# A nanobody against a Williamsia protein-tyrosine-phosphatase

The starting design was a nanobody (VHH) that lay across a mostly loop-built surface of a protein-tyrosine-phosphatase from Williamsia, using all three CDRs and part of its framework. Every structure and outcome described here reflects a computed prediction of the interface, and none was measured in a lab.

Target sequence: MSAPVVPTRILFVCTGNICRSPMAQYFLADRLGAGFSVTSAGTAALTDYPMHVQTERVLRERGIGSVDDFRARYLTADLVAGSDLVIGLSREHRDHATAAAPMSWRRVVTLRELDTYIAGGGALTSTPQIAADRNRDDLDIADPMHQPPVAFDTLAAELDPLIDRLAGWLRG

Starting nanobody: QVQLQESGGGLVQAGGSLRLSCAASGSTSNLLHDGWYRQAPGKQREFVAISYDEDTKYAGSVKGRFTISRDNAKNTVYLQMNSLEPEDTAVYYCNVYKDKKQYWGQGTQVTVSA

The two are predicted to dock like this:
């Protein structure tokens, strides 16, 4: 399958699909306009759970509403294959998505390695060529589960600039 | 493996109360999340109450009427259901999450008559 020049179907991946990937999904969707599909899934999802209450709090504090319909779901090969970019919040999420749909591997990245590619002037594409070491520990965004509510504010502060640059890049 | 057994369902008149229990057995150490879900005929399964860490979340339709709680000594999760309405009629399922896997009970029927 040919990769489209401009990615419009964006899939975020984390483990449970209740903390990190829903926050990233809603942050990005809020910044993007019509013409994009931003979704998420989990590698070991709490299927049919709403997003974490602290993720919901963070989103509502930023004026991002309409979050009550979100339901966590398992990552599948079909979800990966149906996406133009698949963005793991960690190396484990990236590797799991690659294993689920190996033919799509060029479209599967971590958020942080994609950010480095964007910061280096990488062209808009569904198949960014990641030149840096893909196994660095600093590619992982920490899981705020089981941490105090402030950990979710820390997560949001970490995601804000990453998602800002991603949204700018996706729009051209 | 975790095995879950729900109990406490039954027939009750509107305005009444029921307490559901979900006993967990098997490898029950470090259970991370507990939840109650329900499925009415012809509808999708929906969450009712979820307990994790220091937080709980309730579906809007049950908030203030239902309370989730846990007795760790008995490895049992409870759902106290007060002020029951006919719209609460459903099969109720418990769910736990451990080691990146969900476990579901077989369900217990709750029927609320007008």
């Amino acid at each position: 399958m040919s990769a489209p020049v401009v990615p419009t179907r964006i899939l975020f991946v984390c483990t449970g699909n209740i903390c990190r990937s829903p926050m990233a999904q809603y942050f990005l969707a809020d910044r993007l306009g019509a013409g994009f599909s931003v979704t998420s899934a989990g590698t070991a999802a709490l299927t049919d759970y709403p997003m974490h209450v602290q993720t919901e709090r963070v989103l509502r504090e930023r004026g991002i509403g309409s979050v009550d319909d979100f339901r966590a779901r398992y990552l599948t090969a079909d979800l990966v294959a149906g996406s133009d970019l698949v963005i793991g919040l960690s190396r484990e999420h990236r590797d799991h998505a690659t294993a689920a749909a190996p033919m799509s591997w060029r479209r599967v990245v971590t958020l942080r390695e994609l950010d480095t590619y964007i910061a280096g002037g990488g062209a808009l594409t569904s198949t960014p060529q990641i030149a840096a070491d893909r196994n660095r520990d600093d590619l992982d965004i920490a899981d705020p589960m089981h941490q105090p509510p402030v950990a979710f504010d820390t997560l949001a502060a970490e995601l804000d600039p990453l998602i800002d640059r991603l949204a700018g890049w996706l729009r051209g | 493996q975790v095995q879950l057994q729900e109990s406490g369902g039954g027939l009750v008149q509107a305005g009444g109360s029921l307490r559901l229990s979900c006993a967990a057995s098997g490898s029950t150490s470090n259970l991370l999340h507990d939840g109650w879900y329900r499925q009415a005929p012809g509808k999708q399964r929906e969450f009712v109450a979820i307990s994790y860490d220091e937080d709980t979340k309730y579906a809007g339709s049950v908030k203030g009427r239902f309370t989730i709680s846990r007795d760790n000594a008995k490895n049992t999760v409870y759902l106290q259901m007060n002020s029951l309405e006919p719209e609460d009629t459903a099969v109720y399922y418990c769910n736990v999450y451990k080691d990146k896997k969900q476990y579901w009970g077989q369900g217990t029927q709750v029927t609320v008559s007008a």

Residues are numbered sequentially along each chain, not by an antibody scheme.

The binder's Tyr37, Phe47, Ile50 and Asn95 gathered around the target's Asp48, Tyr49 and Pro50. In CDR1, Leu32 and His33 met target His146, Met145 and Leu46. In CDR2, Tyr52 and Asp55 lay against target Val53, while Asp53 bonded to target His146 and Lys57 paired with target Glu56. CDR3 reached target Thr15, Ala44, Leu46 and Thr47 through Tyr97, Lys100 and Gln102.

Each step mutated the best design so far, called the template, and was compared with it. Mutations always refer to the binder.

## Step 1: Y97T and K100F

With Y97T and K100F in CDR3, the design ranked far worse, and it could not be placed reliably on the target. Tyr97 had hydrogen-bonded to the backbone of target Ala44 and rested on Leu46, while Lys100 had formed a salt bridge with target Glu92. Threonine is probably too short for the first role and phenylalanine has no charge for the second, but their effects were not separated.

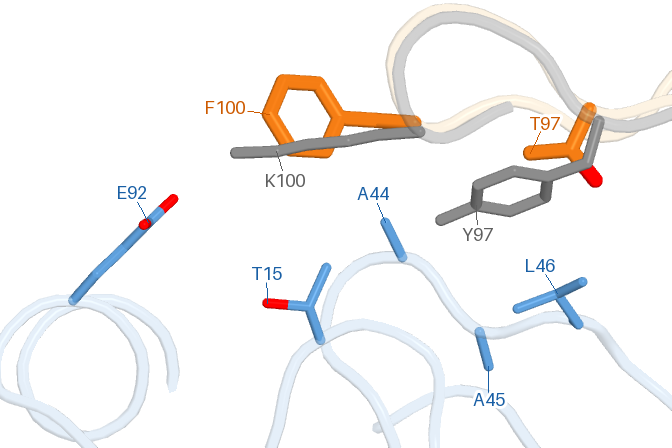
K100F and Y97T laid onto the template's pose near target Thr15, Ala44, Leu46 and Glu92, with old side chains gray, new ones orange and target residues blue. Only one of the repeated predictions is pictured each time, with dashes for its possible hydrogen bonds; the description keeps to bonds found in a majority of the models.

## Step 2: L32Y and N95F

L32Y and N95F were strongly disfavored by the calculation, leaving the binding mode uncertain. Leu32 in CDR1 had leaned on target His146, and Asn95 in CDR3 had hydrogen-bonded to target Tyr49. Phenylalanine cannot form that bond, and either new ring may have crowded the interface.

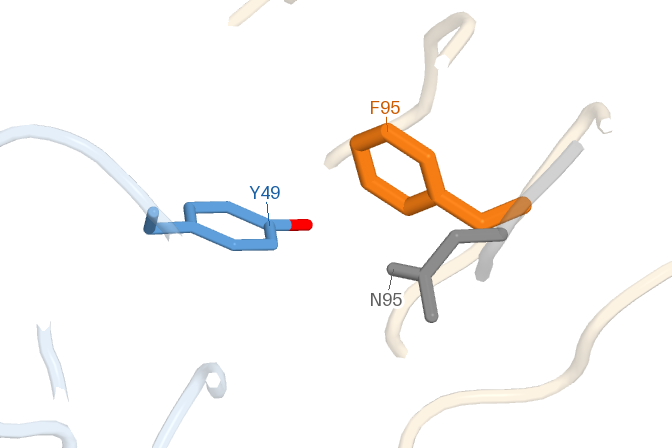
N95F beside target Tyr49.

## Step 3: D53T, K100N and Q102S

Combining D53T, K100N and Q102S made predicted affinity far lower, with no dependable pose. The original residues had made polar links to target His146, Glu92 and Thr47, respectively. Disturbing them together may have been too much, although no single mutation could be blamed.

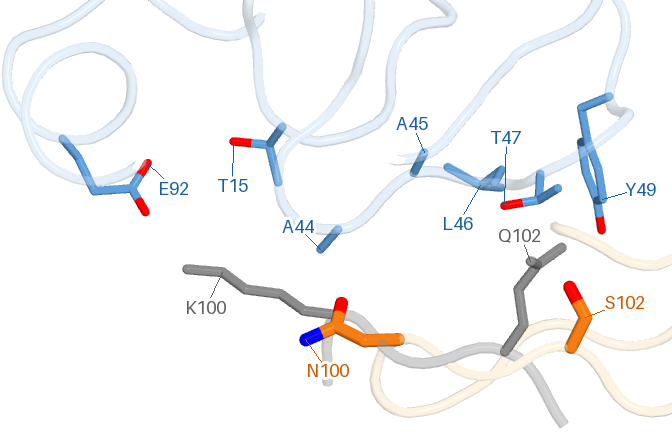
K100N and Q102S near target Ala44, Leu46, Thr47 and Glu92.

## Step 4: I50P and Y97M

The I50P and Y97M variant ranked much worse and had no trustworthy placement. Ile50 in CDR2 had covered target Tyr49 and Pro50, and a proline there could distort the binder's strand. Methionine at 97 lacked the hydroxyl suited to bonding with target Ala44.

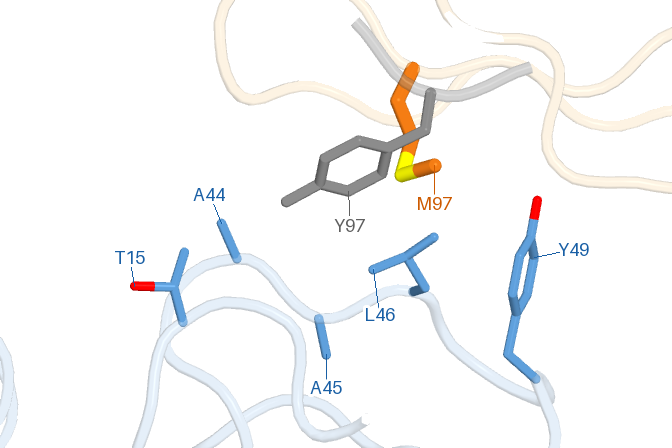
Y97M laid onto the template's pose near target Ala44, Leu46 and Tyr49.

## Step 5: Y52R

Y52R alone lowered predicted affinity sharply, and the complex became uncertain. The binder's Tyr52 had sat against target His52 and Val53, hydrogen-bonding to the latter's backbone. This partly nonpolar site seemed to suit a ring better than a flexible, charged chain.

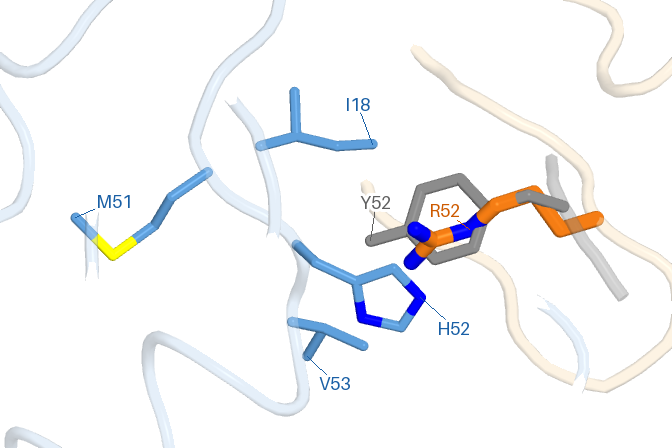
Y52R laid onto the template's pose near target Ile18, His52 and Val53.

## Step 6: D55W

D55W in CDR2 ranked better and became the template. Aspartate had contacted only target Val53, whereas tryptophan also spread over His52, Gln54 and Pro149. The wider coverage by its large ring plausibly explained the gain.

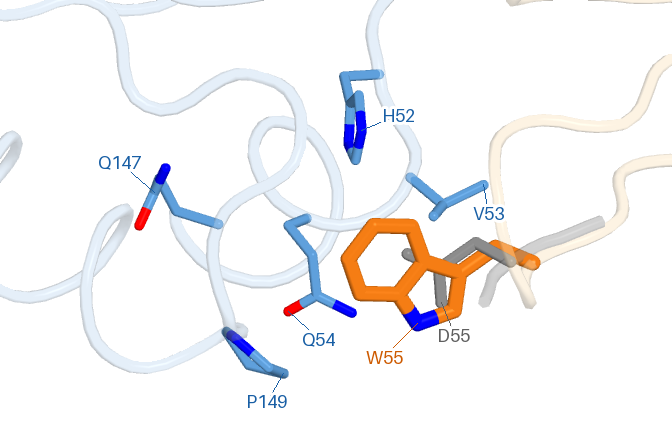
D55W near target His52, Val53, Gln54 and Pro149.

## Step 7: L32N and Y97M

L32N with Y97M was heavily disfavored, and no reliable pose emerged. The pair replaced both the leucine against target His146 and the tyrosine bonded to target Ala44. Tyr97 had also been replaced in steps 1 and 4, which suggested that it mattered, though it was never mutated alone.

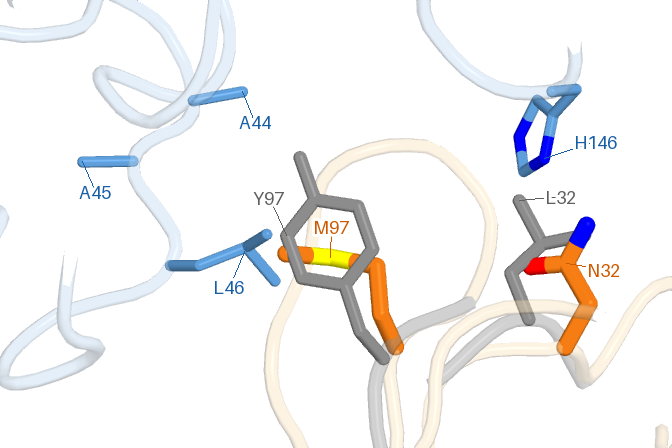
Y97M and L32N near target Ala44, Leu46 and His146.

## Step 8: L32R and H33V

Predicted affinity rose with L32R and H33V in CDR1, and both were carried forward. Arg32 kept the contact with target His146. Val33 lay against target Tyr49, whereas histidine had met Leu46 and Met145, and the binder's Tyr37 gained a hydrogen bond to the backbone of target Asp48. The pair may have let the nanobody settle more closely around that loop.

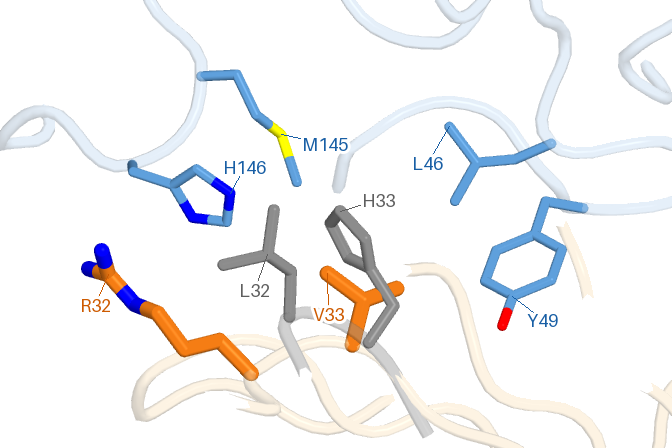
H33V and L32R near target Leu46, Tyr49, Met145 and His146.

## Step 9: R32E, D34N and Y97D

Together, R32E, D34N and Y97D ranked far worse. Glu32 hydrogen-bonded to target His146, and Asn34 lost aspartate's faint contact with target Tyr49. Asp97 still met target Leu46 but no longer bonded to Ala44, and the binder's Lys100 lost its salt bridge. Placing a short, charged side chain against a leucine was one likely cost.

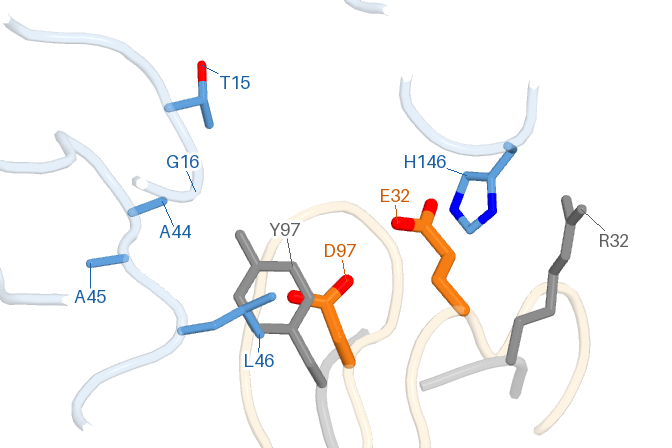
Y97D and R32E near target Ala44, Leu46 and His146.

## Step 10: K100L

K100L left predicted affinity about the same and was not retained. Leucine stayed against target Ala44 but gave up the contact with Thr15 and the salt bridge to Glu92. That ion pair apparently contributed little, as is common for exposed ones.

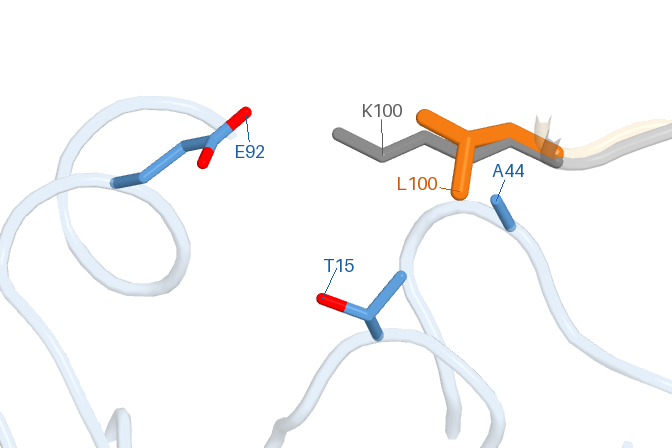
K100L near target Thr15, Ala44 and Glu92.

## Step 11: R32N and I50H

The calculation strongly disfavored R32N with I50H. Asn32 only grazed target His146. His50 still covered target Tyr49 and Pro50, but the binder's Phe47 lost contact with target Arg71. Both the shorter reach at 32 and the more polar group at 50 could have contributed.

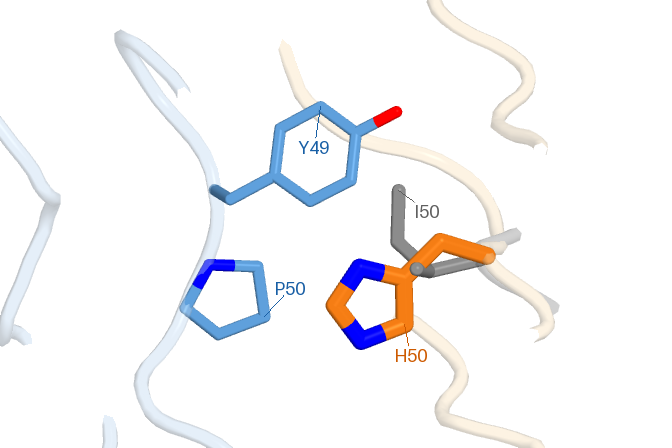
I50H beside target Tyr49 and Pro50.

## Step 12: V33I and Y97W

V33I and Y97W ranked worse. Ile33 reached target Leu46, Met145 and His146 as well as Tyr49, and Trp97 preserved tyrosine's contacts, including the bond to target Ala44. However, the binder's Trp55 lost contact with target Gln54. The added bulk may have shifted the nanobody, so touching more residues did not ensure a better rank.

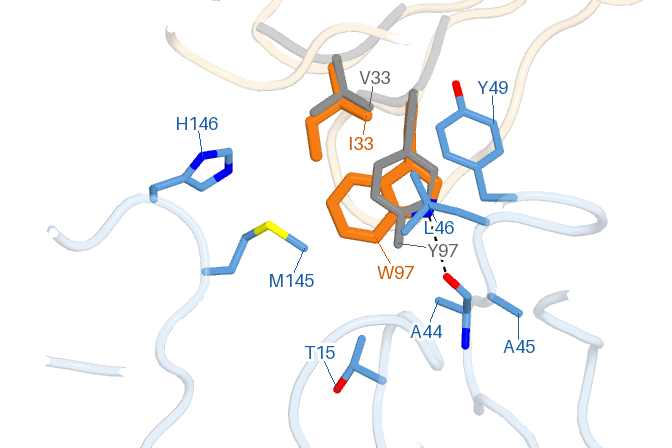
V33I and Y97W near target Ala44, Leu46, Tyr49, Met145 and His146.

## Step 13: D34N and K98V

D34N in CDR1 and K98V in CDR3 were favored by the calculation and entered the template. Position 34 brushed target Tyr49 both before and after, and position 98 had no persistent target contact in either form. The contacts did not explain this gain.

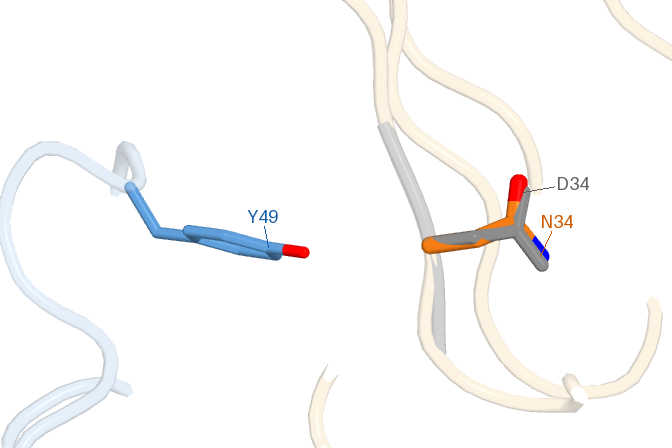
D34N beside target Tyr49.

## Step 14: V33A and N34S

Predicted affinity fell with V33A and N34S. Ala33 still met target Tyr49 and Ser34 still skimmed it, but the binder's Tyr52 no longer rested against target Val53. The smaller side chains may have given the neighboring CDR2 less support.

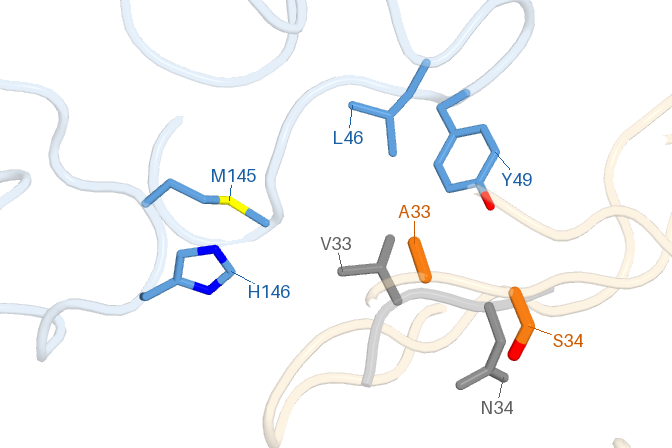
V33A and N34S near target Leu46, Tyr49 and Met145.

## Step 15: R32Q, W55L and K100Y

The variant carrying R32Q, W55L and K100Y ranked worse. Gln32 lost the contact and hydrogen bond that arginine made with target His146 in this template. Leu55 kept target Val53 but not Gln54 or Pro149, while Tyr100 matched lysine's contacts with target Thr15 and Ala44. The losses at 32 and 55 were the likelier causes.

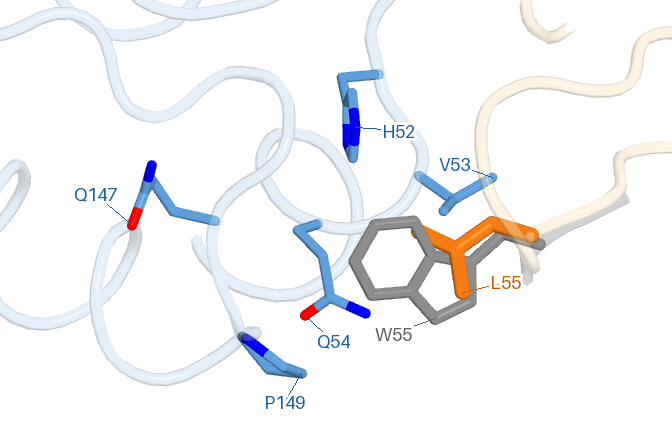
W55L near target Val53, Gln54 and Pro149.

## Step 16: Y52F, W55D and K100L

Y52F, W55D and K100L raised predicted affinity, giving a new template. Phe52 gave up the backbone bond to target Val53 and the contact with Met145, but stayed against His52 and Val53 and added Ile18 and Tyr49. The restored Asp55 lost target Pro149 but hydrogen-bonded to Gln54, and Leu100 only brushed target Thr15, Ala44 and Tyr74.

In earlier templates, K100L had been neutral and aspartate had ranked below tryptophan at 55. That pointed to a better nonpolar fit by Phe52, perhaps together with the new bond from Asp55, though neither was isolated.

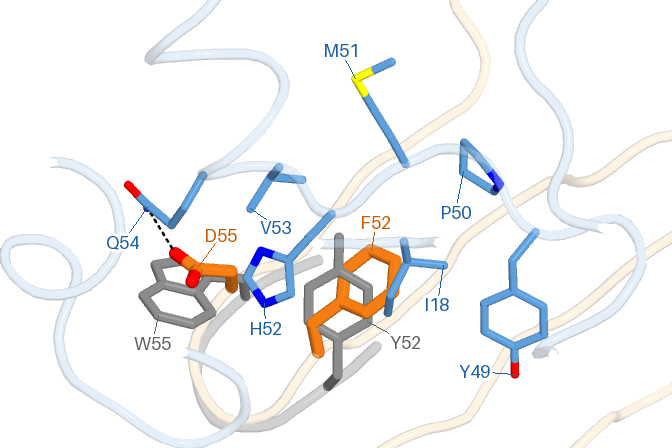
Y52F and W55D near target Ile18, Tyr49, His52, Val53 and Gln54.

## Step 17: L100V and Q102M

L100V and Q102M in CDR3 were disfavored. Val100 remained marginal to the interface. Met102 added contact with target Tyr49 but lost glutamine's bond to the backbone of Thr47, and the binder's Val33 moved from target Tyr49 to Met145. These changes may have unsettled the fit around the target's loop.

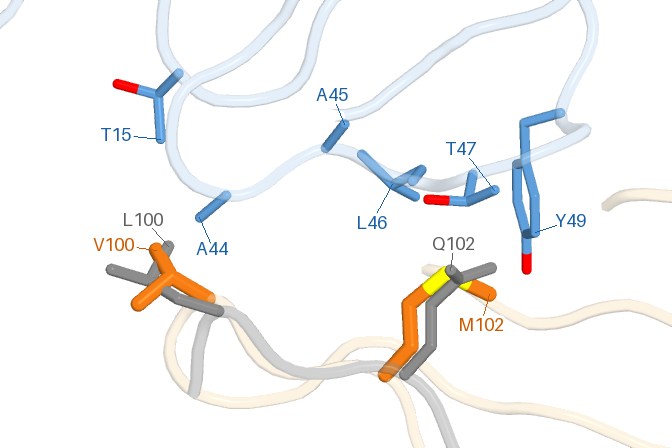
Q102M and L100V near target Ala44, Leu46, Thr47 and Tyr49.

## Step 18: I50L, D55S and Q102L

With I50L, D55S and Q102L, the design ranked about the same, so the template stood. Leu50 kept target Tyr49 and Pro50 covered, Ser55 lost the bond to target Gln54, and Leu102 exchanged target Thr47 for Tyr49. The binder's Val33 again left Tyr49. Neither that contact nor the lost hydrogen bonds seemed essential, unless gains elsewhere offset them.

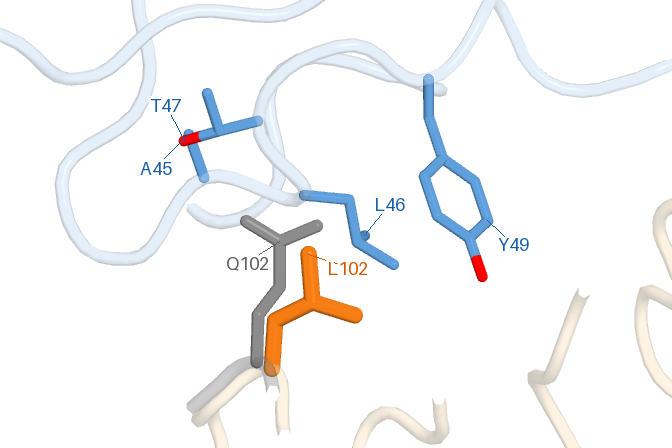
Q102L near target Leu46, Thr47 and Tyr49.

## The final design

The design from step 16 was the best overall. It ranked far better than the start and had a confidently predicted interface. It carried L32R, H33V, D34N, Y52F, K98V and K100L, with position 55 back at aspartate.

Final nanobody: QVQLQESGGGLVQAGGSLRLSCAASGSTSNLRVNGWYRQAPGKQREFVAISFDEDTKYAGSVKGRFTISRDNAKNTVYLQMNSLEPEDTAVYYCNVYVDLKQYWGQGTQVTVSA

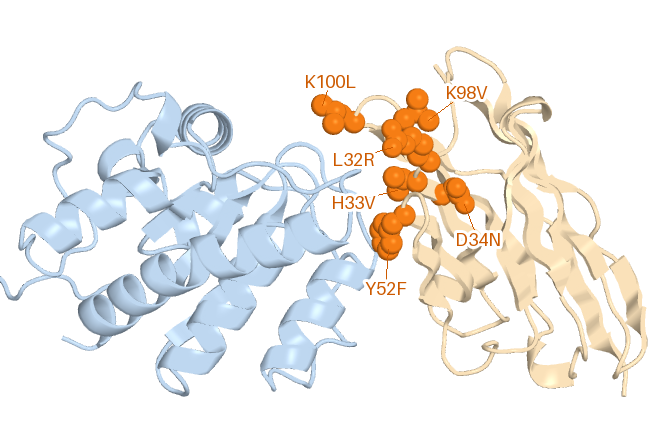
The final complex, with the target pale blue, the binder pale orange and side chains that differ from the start shown as orange spheres.

## What this target wants from a binder

The predictions favored close coverage of the target loop from Ala44 to Pro50. On the binder, that meant aromatic Tyr37 and Phe47, isoleucine or leucine at 50, a modestly sized valine at 33 and Asn95 bonded to target Tyr49. Tyr97 supplied both a ring for target Leu46 and a donor for the Ala44 backbone. Every variant replacing it ranked worse, although each carried other mutations.

Beside target His52 and Val53, the calculation favored an aromatic residue at binder position 52, with phenylalanine in the best design. Target His146 was served by the long Arg32 and the hydrogen-bonding Asp53, and target Glu56 by Lys57. Binder positions 55, 100 and 102 allowed more variety: tryptophan or aspartate suited 55 depending on context, 100 did not need its charge, and 102 accepted glutamine or, in one combination, leucine.

The clearest thing to avoid was arginine at 52. On the weaker evidence of combined mutations, the predictions also disfavored proline or histidine at 50, phenylalanine at 95, shorter polar residues at 32, and either enlarging or shrinking the valine at 33.